Engineer: The target is a DNA-binding response regulator of the NarL/FixJ family, from Streptomycetaceae, and the chain may be only one domain of it. Proteins of this family typically grip DNA through a helix-turn-helix.
Target sequence: MHAGEAVVAPRLLTRLISTYVRTPGAARPVPVDLGGLTPREVEVWRLIATGLDNAGIARALEISLSTVKNHITCIFDKLAVRDRAQAVIAAYESGLVRAAEQP
The binder is a 76-residue minibinder.
Starting binder sequence: SISMNDLQREFREGFRALLREYREARRRGLDIEEVYEQIREFFREYYERIKEYKRETGDDDDDWDDDDFIDDFFFG

Folding the sequences together gives this model.
């Protein structure tokens, strides 16, 4: 019944979080050179972590959907994540998005 | 009658609860893979609700139908 037999994602995610959120304390800013993310890619990553879909990100940033998809591809590659769940976890653990920002 | 903003708020609230469990499991050295699978299932359910919302409200645009980023889309 496990769809994810030998799923590497949980071990990869633990390693990713350790790599990207190795900073002590929760209030530190995320370095812009985290895996080489550009400021725009960081902005897209933050919006992913708030629960927007790709169309919502495109509207929020006033860019095309294809541009959003290109950013997401680069973000996932640079963060070494396999899916959106991993990207969101990394954003919260790195301090890019704080849970206290939302009620 | 639920709005897109309501769905996104529910996402953030539900994810925060799961993230607390993930951090607790990690702190206690428990089976973090099971909590991670709960988080992945939570994301799958959330995006299924977005697709359903768009069908019900007639907001049926095509940009979401090729955006299967919960699966392997971004690992190829």
């Amino acid at each position: 019944m496990h769809a994810g037999e030998a799923v590497v994602a949980p071990r990869l995610l633990t390693r990713l979080i350790s790599t990207y959120v190795r900073t002590p304390g929760a209030a530190r800013p995320v370095p812009v050179d985290l895996g080489g993310l550009t400021p725009r890619e960081v902005e897209v990553w933050r919006l992913i972590a708030t629960g927007l879909d790709n169309a919502g990100i495109a509207r929020a940033l006033e860019i095309s959907l294809s541009t959003v998809k290109n950013h997401i591809t680069c973000i996932f590659d640079k963060l070494a994540v396999r899916d959106r769940a991993q990207a969101v976890i990394a954003a919260y653990e790195s301090g890019l998005v704080r849970a206290a920002e939302q009620p | 009658s639920i709005s897109m903003n309501d769905l996104q708020r529910e996402f953030r609230e539900g994810f925060r609860a799961l993230l607390r469990e993930y951090r607790e499991a990690r702190r206690r050295g428990l089976d973090i893979e099971e909590v991670y699978e709960q988080i992945r299932e939570f994301f799958r359910e959330y995006y299924e609700r977005i697709k359903e919302y768009k069908r019900e409200t007639g907001d049926d645009d095509d940009d979401w139908d090729d955006d299967d980023f919960i699966d392997d889309f971004f690992f190829g």
What does the site look like?

Analyst: It is a mixed surface. Target residues I17, V88, I89 and Y92 offer greasy and aromatic contact, and T50, G51 and L52 form a second patch. Around them sit charges: acidic D53, D83 and E93, basic R59, R84 and R98. The starting binder meets this with two helices and a loop-rich tail. In helix 1, F15 packs on V88, I89 and Y92, while R23 and R26 form salt bridges with E93. In helix 2, R40 pairs with D83 and K54 with D53. Structures and outcomes here are all computed, and no experiment has tested them.

Engineer: The first candidate carries R16V in helix 1 and F43Y in helix 2. How does it do?

Analyst: It comes out far behind in the prediction, so the starting design remains the parent sequence. There, R16 packs on target A99, and F43 packs on R84, A85 and V88. With both changed, the model no longer settles on a placement for the binder. One possible reason is that valine is too short to cover A99 as arginine does, but the two substitutions can't be separated.

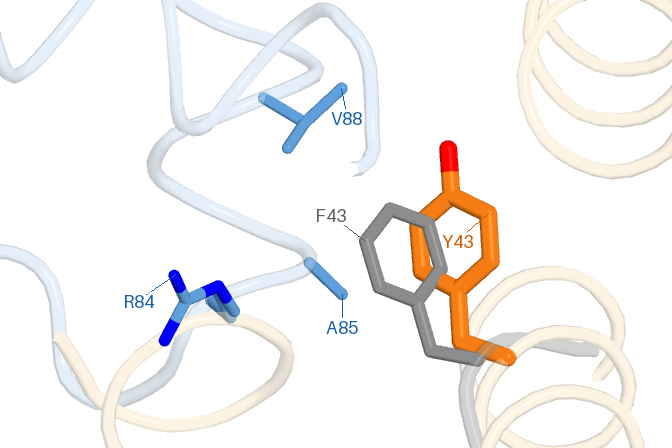
Close-up of F43Y laid onto the earlier design's pose, with the old side chain gray, the new one orange, and target residues R84, A85 and V88 blue. Each close-up shows one of several predicted models, with close polar atoms joined by dashes; only those that persist from model to model count as bonds in the text.

Engineer: Next, R26K in helix 1 with I32Y and R40N in helix 2.

Analyst: This candidate also comes out far behind, and none of it is kept. In the parent sequence R26 pairs with E93, R40 pairs with D83, and I32 has no steady target contact. R26K keeps the positive charge, whereas R40N removes one facing an acid. That loss may matter most, though three substitutions came together and the binder's placement is uncertain.

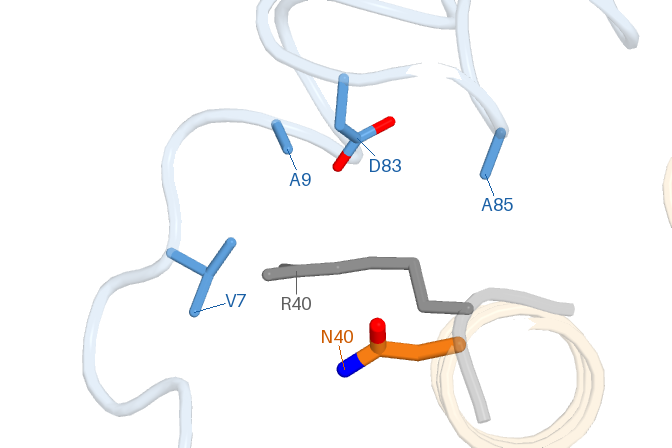
Close-up of R40N laid onto the earlier design's pose, with target residues V7, A9, D83 and A85.

Engineer: What about R12H in helix 1 plus F74L in the tail loop?

Analyst: The candidate comes out ahead, and both substitutions carry forward. R12 hydrogen-bonds to the backbone of T50 and packs on T50 and Q102. H12 keeps the T50 contacts but gives up Q102. In the tail, F74 had no steady contact, and L74 only grazes R84. The binder also shifts its pose. These contacts don't explain the gain, and the credit stays shared.

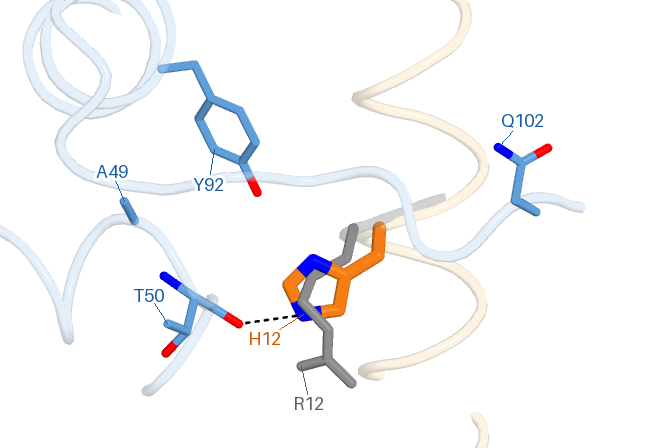
Close-up of R12H, with target residues A49, T50, Y92 and Q102.

Engineer: Now a single substitution in helix 1, F15M.

Analyst: It comes out behind, so F15 stays. The phenylalanine packs on V88, I89 and Y92; the methionine keeps only a light touch on V88. The pose moves as well, and binder Y47 loses a hydrogen bond to the backbone of L52. Methionine lacks an aromatic ring to set against Y92, which may be part of the cost.

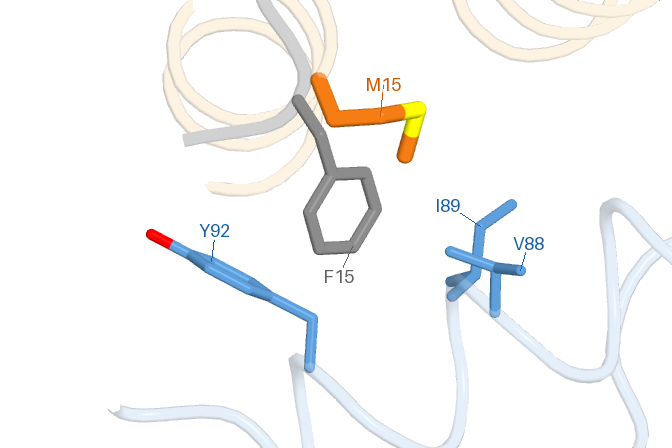
Close-up of F15M, with target residues V88, I89 and Y92.

Engineer: Then three in helix 2: E33K, Y46W and I50F.

Analyst: Together they come out far behind, and the parent sequence is unchanged. Y46 hydrogen-bonds to the backbone of G51 and packs on it. E33 lightly touches E5 and A6, and I50 lightly touches G51 and D53. The new version has no dependable pose. Tryptophan and phenylalanine are both larger than what they replace and may crowd the area around G51, but the trial can't say which substitution does the harm.

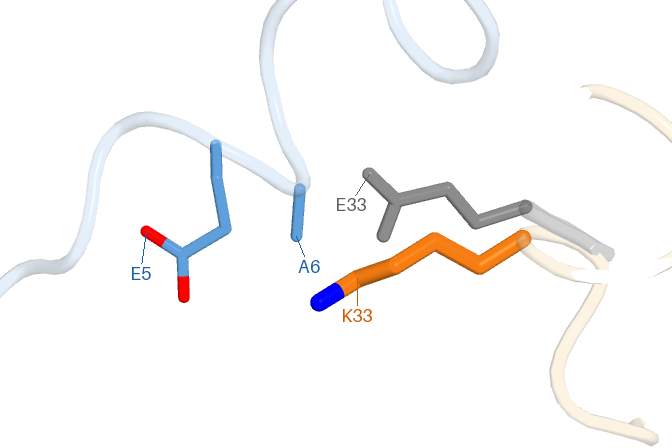
Close-up of E33K laid onto the earlier design's pose, with target residues E5 and A6.

Engineer: Back to helix 1 for R16E, on its own.

Analyst: That one comes out ahead, and E16 joins the parent sequence. R16 packs on A99 and hydrogen-bonds to its backbone. E16 still packs on A99, but its hydrogen bond goes to the backbone of A100. The pose shifts, and binder F73 loses its packing on target F76. The contacts are nearly an even trade, so they don't account for the gain, but as a lone substitution R16E earns the credit.

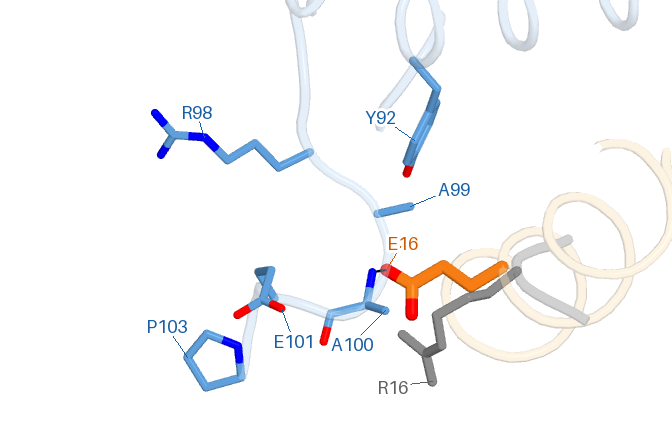
Close-up of R16E, with target residues Y92, R98, A99, A100, E101 and P103.

Engineer: The next candidate combines R23Y in helix 1, R40Y in helix 2 and W64V in the loop.

Analyst: In the prediction it comes out far behind, and all three are dropped. R23 packs on E93 and forms a salt bridge with it, R40 does the same electrostatic job at D83, and W64 lightly touches A55. Tyrosine carries no positive charge, so both acids probably lose their partners. The modelled placement becomes unreliable, and the three effects remain entangled.

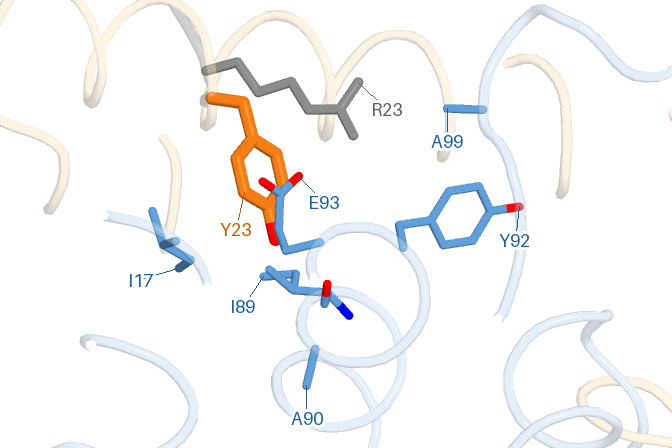
Close-up of R23Y laid onto the earlier design's pose, with target residues I17, I89, A90, Y92, E93 and A99.

Engineer: And I50A in helix 2, alone?

Analyst: Far behind, so I50 is retained. The isoleucine makes only slight contact with G51 and D53, and alanine makes none that lasts. The shifted pose also costs Y47 its hydrogen bond to the backbone of L52 and brings binder D63 near target D53, where two negative charges should repel. The lost side-chain bulk is small beside the size of the drop, so the wider shift may matter more.

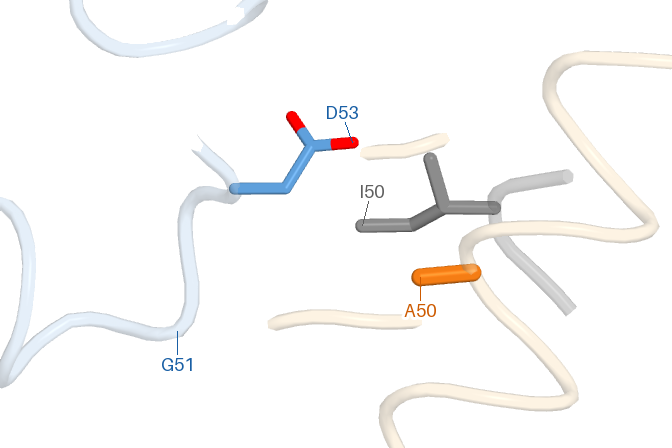
Close-up of I50A, with target residues G51 and D53.

Engineer: Position 15 again, this time F15W.

Analyst: This candidate comes out far behind, and F15 holds its place. Phenylalanine's packing on V88, I89 and Y92 gives way to a binder the model can't place with confidence. Tryptophan is aromatic too, so its larger size is the likelier problem.

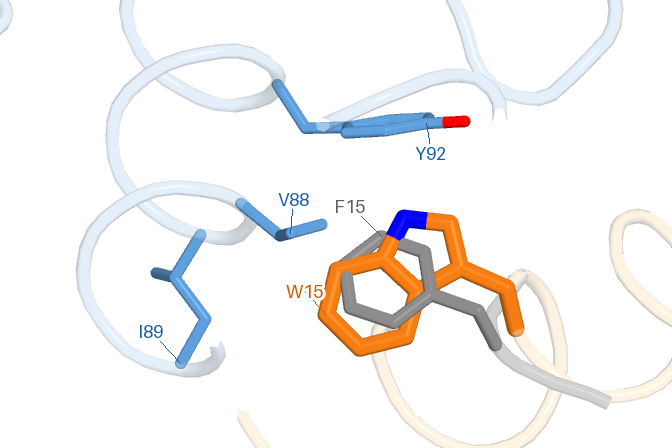
Close-up of F15W, with target residues V88, I89 and Y92.

Engineer: Now Q8L in helix 1, F43M in helix 2 and L74M in the tail.

Analyst: The trio comes out ahead and is carried forward whole. Q8 only brushes T50, G51 and L52, while L8 packs on G51 and L52. M43 keeps all of F43's packing on R84, A85 and V88, and M74 lightly touches R82. Elsewhere, F11 gains packing on V88, and H12 and E16 gain it on Y92. Swapping a polar side chain for a greasy one beside L52 plausibly helps, but no single substitution is isolated.

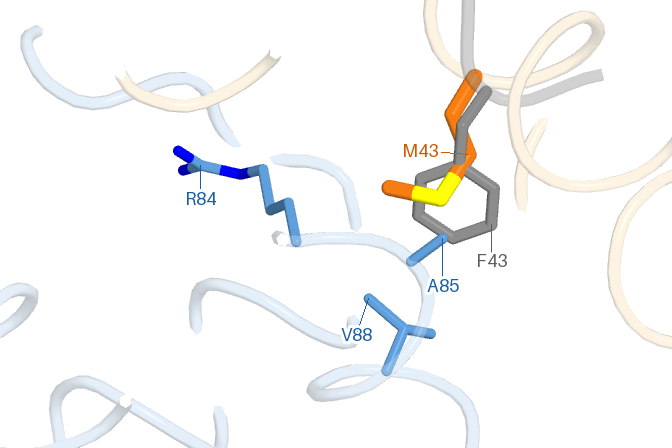
Close-up of F43M, with target residues R84, A85 and V88.

Engineer: Helix 2 next, with Y36E and K54M.

Analyst: They come out far behind together, and neither is kept. Y36 hydrogen-bonds to D83 and packs on Q86 and I89. K54 forms a salt bridge with D53, despite lying near the like-charged R59. Glutamate would bring a negative charge towards D83, and methionine can't pair with D53. Either could contribute to the loss of a confident pose.

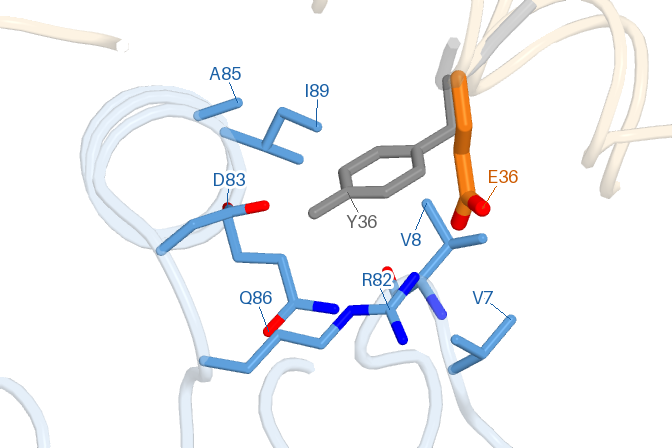
Close-up of Y36E laid onto the earlier design's pose, with target residues V7, V8, R82, D83, A85, Q86 and I89.

Engineer: What happens with L19M in helix 1 and F73D in the loop?

Analyst: The pair comes out ahead, and both enter the parent sequence. L19 packs on Y92 alone; M19 packs on I89, Y92 and E93. Residue 73 has no steady target contact before or after. H12 and E16 lose their packing on Y92, so the picture is not all gain. The longer, flexible methionine may explain the wider contact, though F73D can't be ruled out as a contributor.

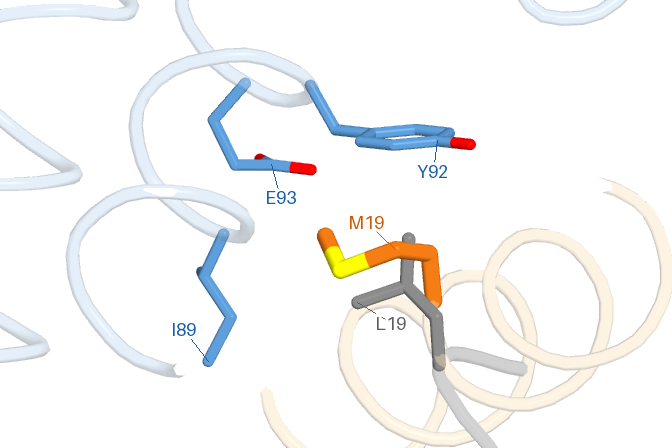
Close-up of L19M, with target residues I89, Y92 and E93.

Engineer: A loop substitution alone: D62E.

Analyst: It comes out level with the parent sequence, which stays as it is. Neither side chain makes a steady target contact, and the charge is the same, so little change is expected.

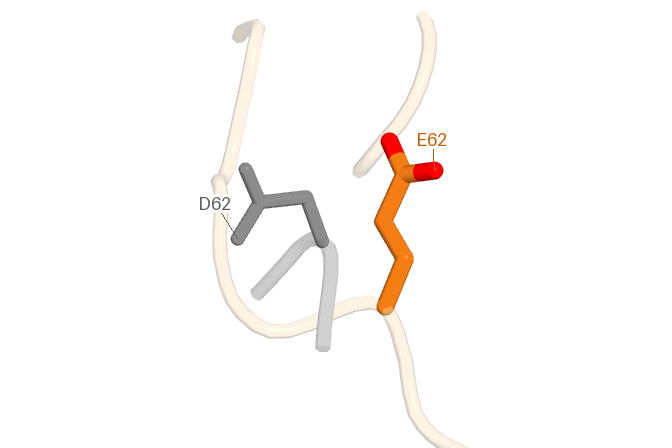
Close-up of D62E with the old binder laid onto the new pose, where no target residue is close enough to be drawn.

Engineer: Then H12K in helix 1, with F69D and D71H in the loop.

Analyst: Also level, and not carried forward. H12 gives up a hydrogen bond to Y92 for a light touch, and F69's packing on D53, N54 and R84 shrinks to a light touch on R84. Residue 71 grazes R82 and D83 either way. E16 regains packing on Y92, which may offset part of the loss, but the contacts don't fully explain the tie.

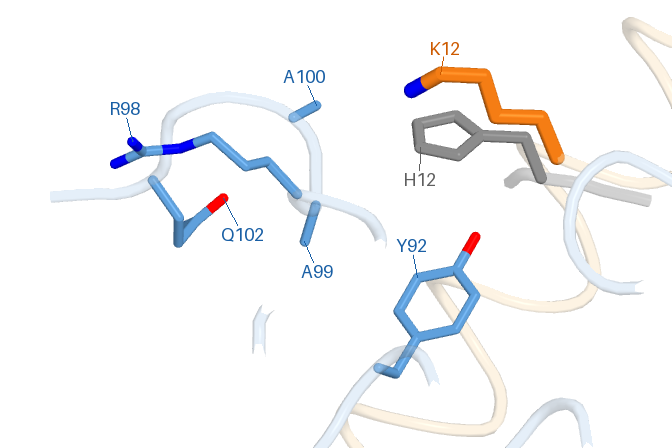
Close-up of H12K, with target residues Y92, R98, A99, A100 and Q102.

Engineer: F15M returns, now paired with D59E in the loop.

Analyst: This time the candidate comes out about even, and the parent sequence stands. M15 keeps packing on V88 and Y92, losing only I89, so it holds on better here than in the earlier background. D59 has a salt bridge with target R59 that E59 doesn't keep, even though the charge is unchanged. That bridge may add little to the predicted binding.

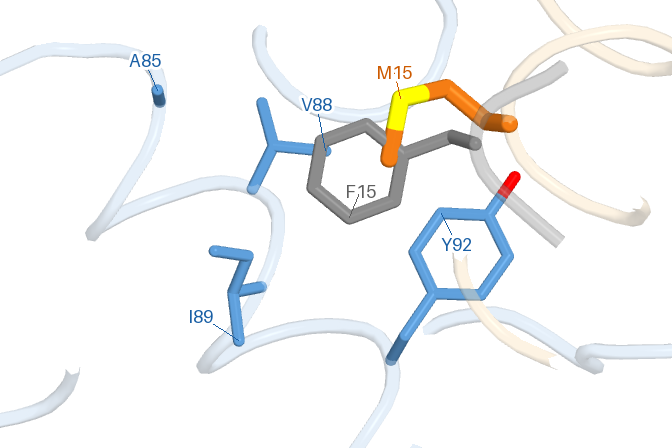
Close-up of F15M, with target residues A85, V88, I89 and Y92.

Engineer: And D61P with G76Q, both in the tail?

Analyst: No real difference in the prediction, so neither is adopted. D61 loses its salt bridge with target R59, since proline has no charge, while binder D67 gains one with K69. That exchange may balance the account. Residue 76 makes no steady contact in either form.

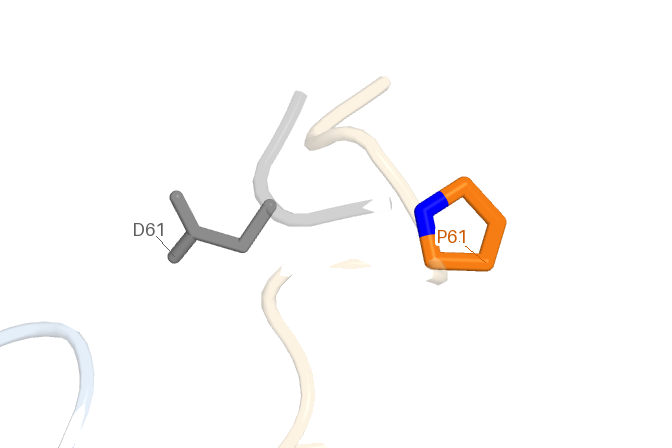
Close-up of D61P with the old binder laid onto the new pose, where no target residue is close enough to be drawn.

Engineer: Which sequence stands as the overall best?

Analyst: The parent sequence that emerged from L19M and F73D. It carries Q8L, R12H, R16E, L19M, F43M, F73D and F74M, and comes out far ahead of the starting design in the prediction, with a confident modelled interface.
Final binder sequence: SISMNDLLREFHEGFEALMREYREARRRGLDIEEVYEQIREFMREYYERIKEYKRETGDDDDDWDDDDFIDDDMFG

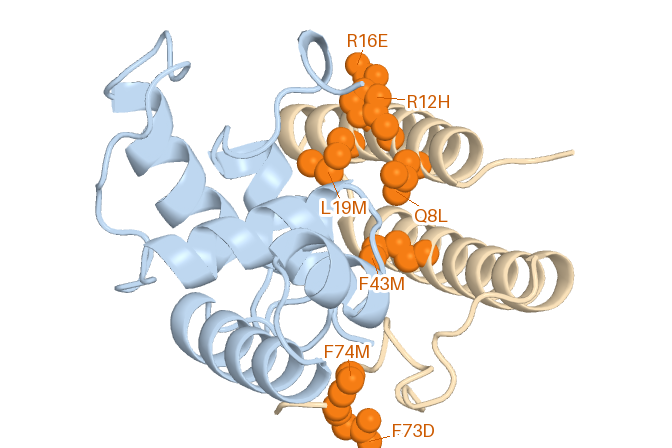
The whole final complex, with the target pale blue, the binder pale orange, and side chains that differ from the start shown as orange spheres.

Engineer: So what does this target want from a binder?

Analyst: The predictions favor a greasy helix 1 face against V88, I89 and Y92. F15 is the best-supported choice there: tryptophan fares far worse, and methionine falls behind in one background but ties in another, alongside D59E. M19 and L8 fit the greasy pattern, though each arrived with other substitutions. At position 43, methionine sits well against R84, A85 and V88, while tyrosine appears only in a failed pair.

Around that face, the predictions favor keeping positive charges opposite the target's acids: R23 and R26 at E93, R40 at D83, K54 at D53. Every candidate that removes one of these charges comes out far behind, but always with other substitutions present. Y36 and Y46 look worth keeping on the same shared evidence. I50 has firmer support, because trimming it to alanine alone is costly despite its slight contact. At position 16, glutamate beats arginine on its own, while valine fails in company.

The tail is more forgiving. Changes at 59, 61, 62, 69 and 71 leave the prediction about level, even when salt bridges to R59 disappear. What to avoid, then, is an oversized ring at 15, a shortened side chain at 50, and stripping positive charge from the helices where they face D53, D83 and E93.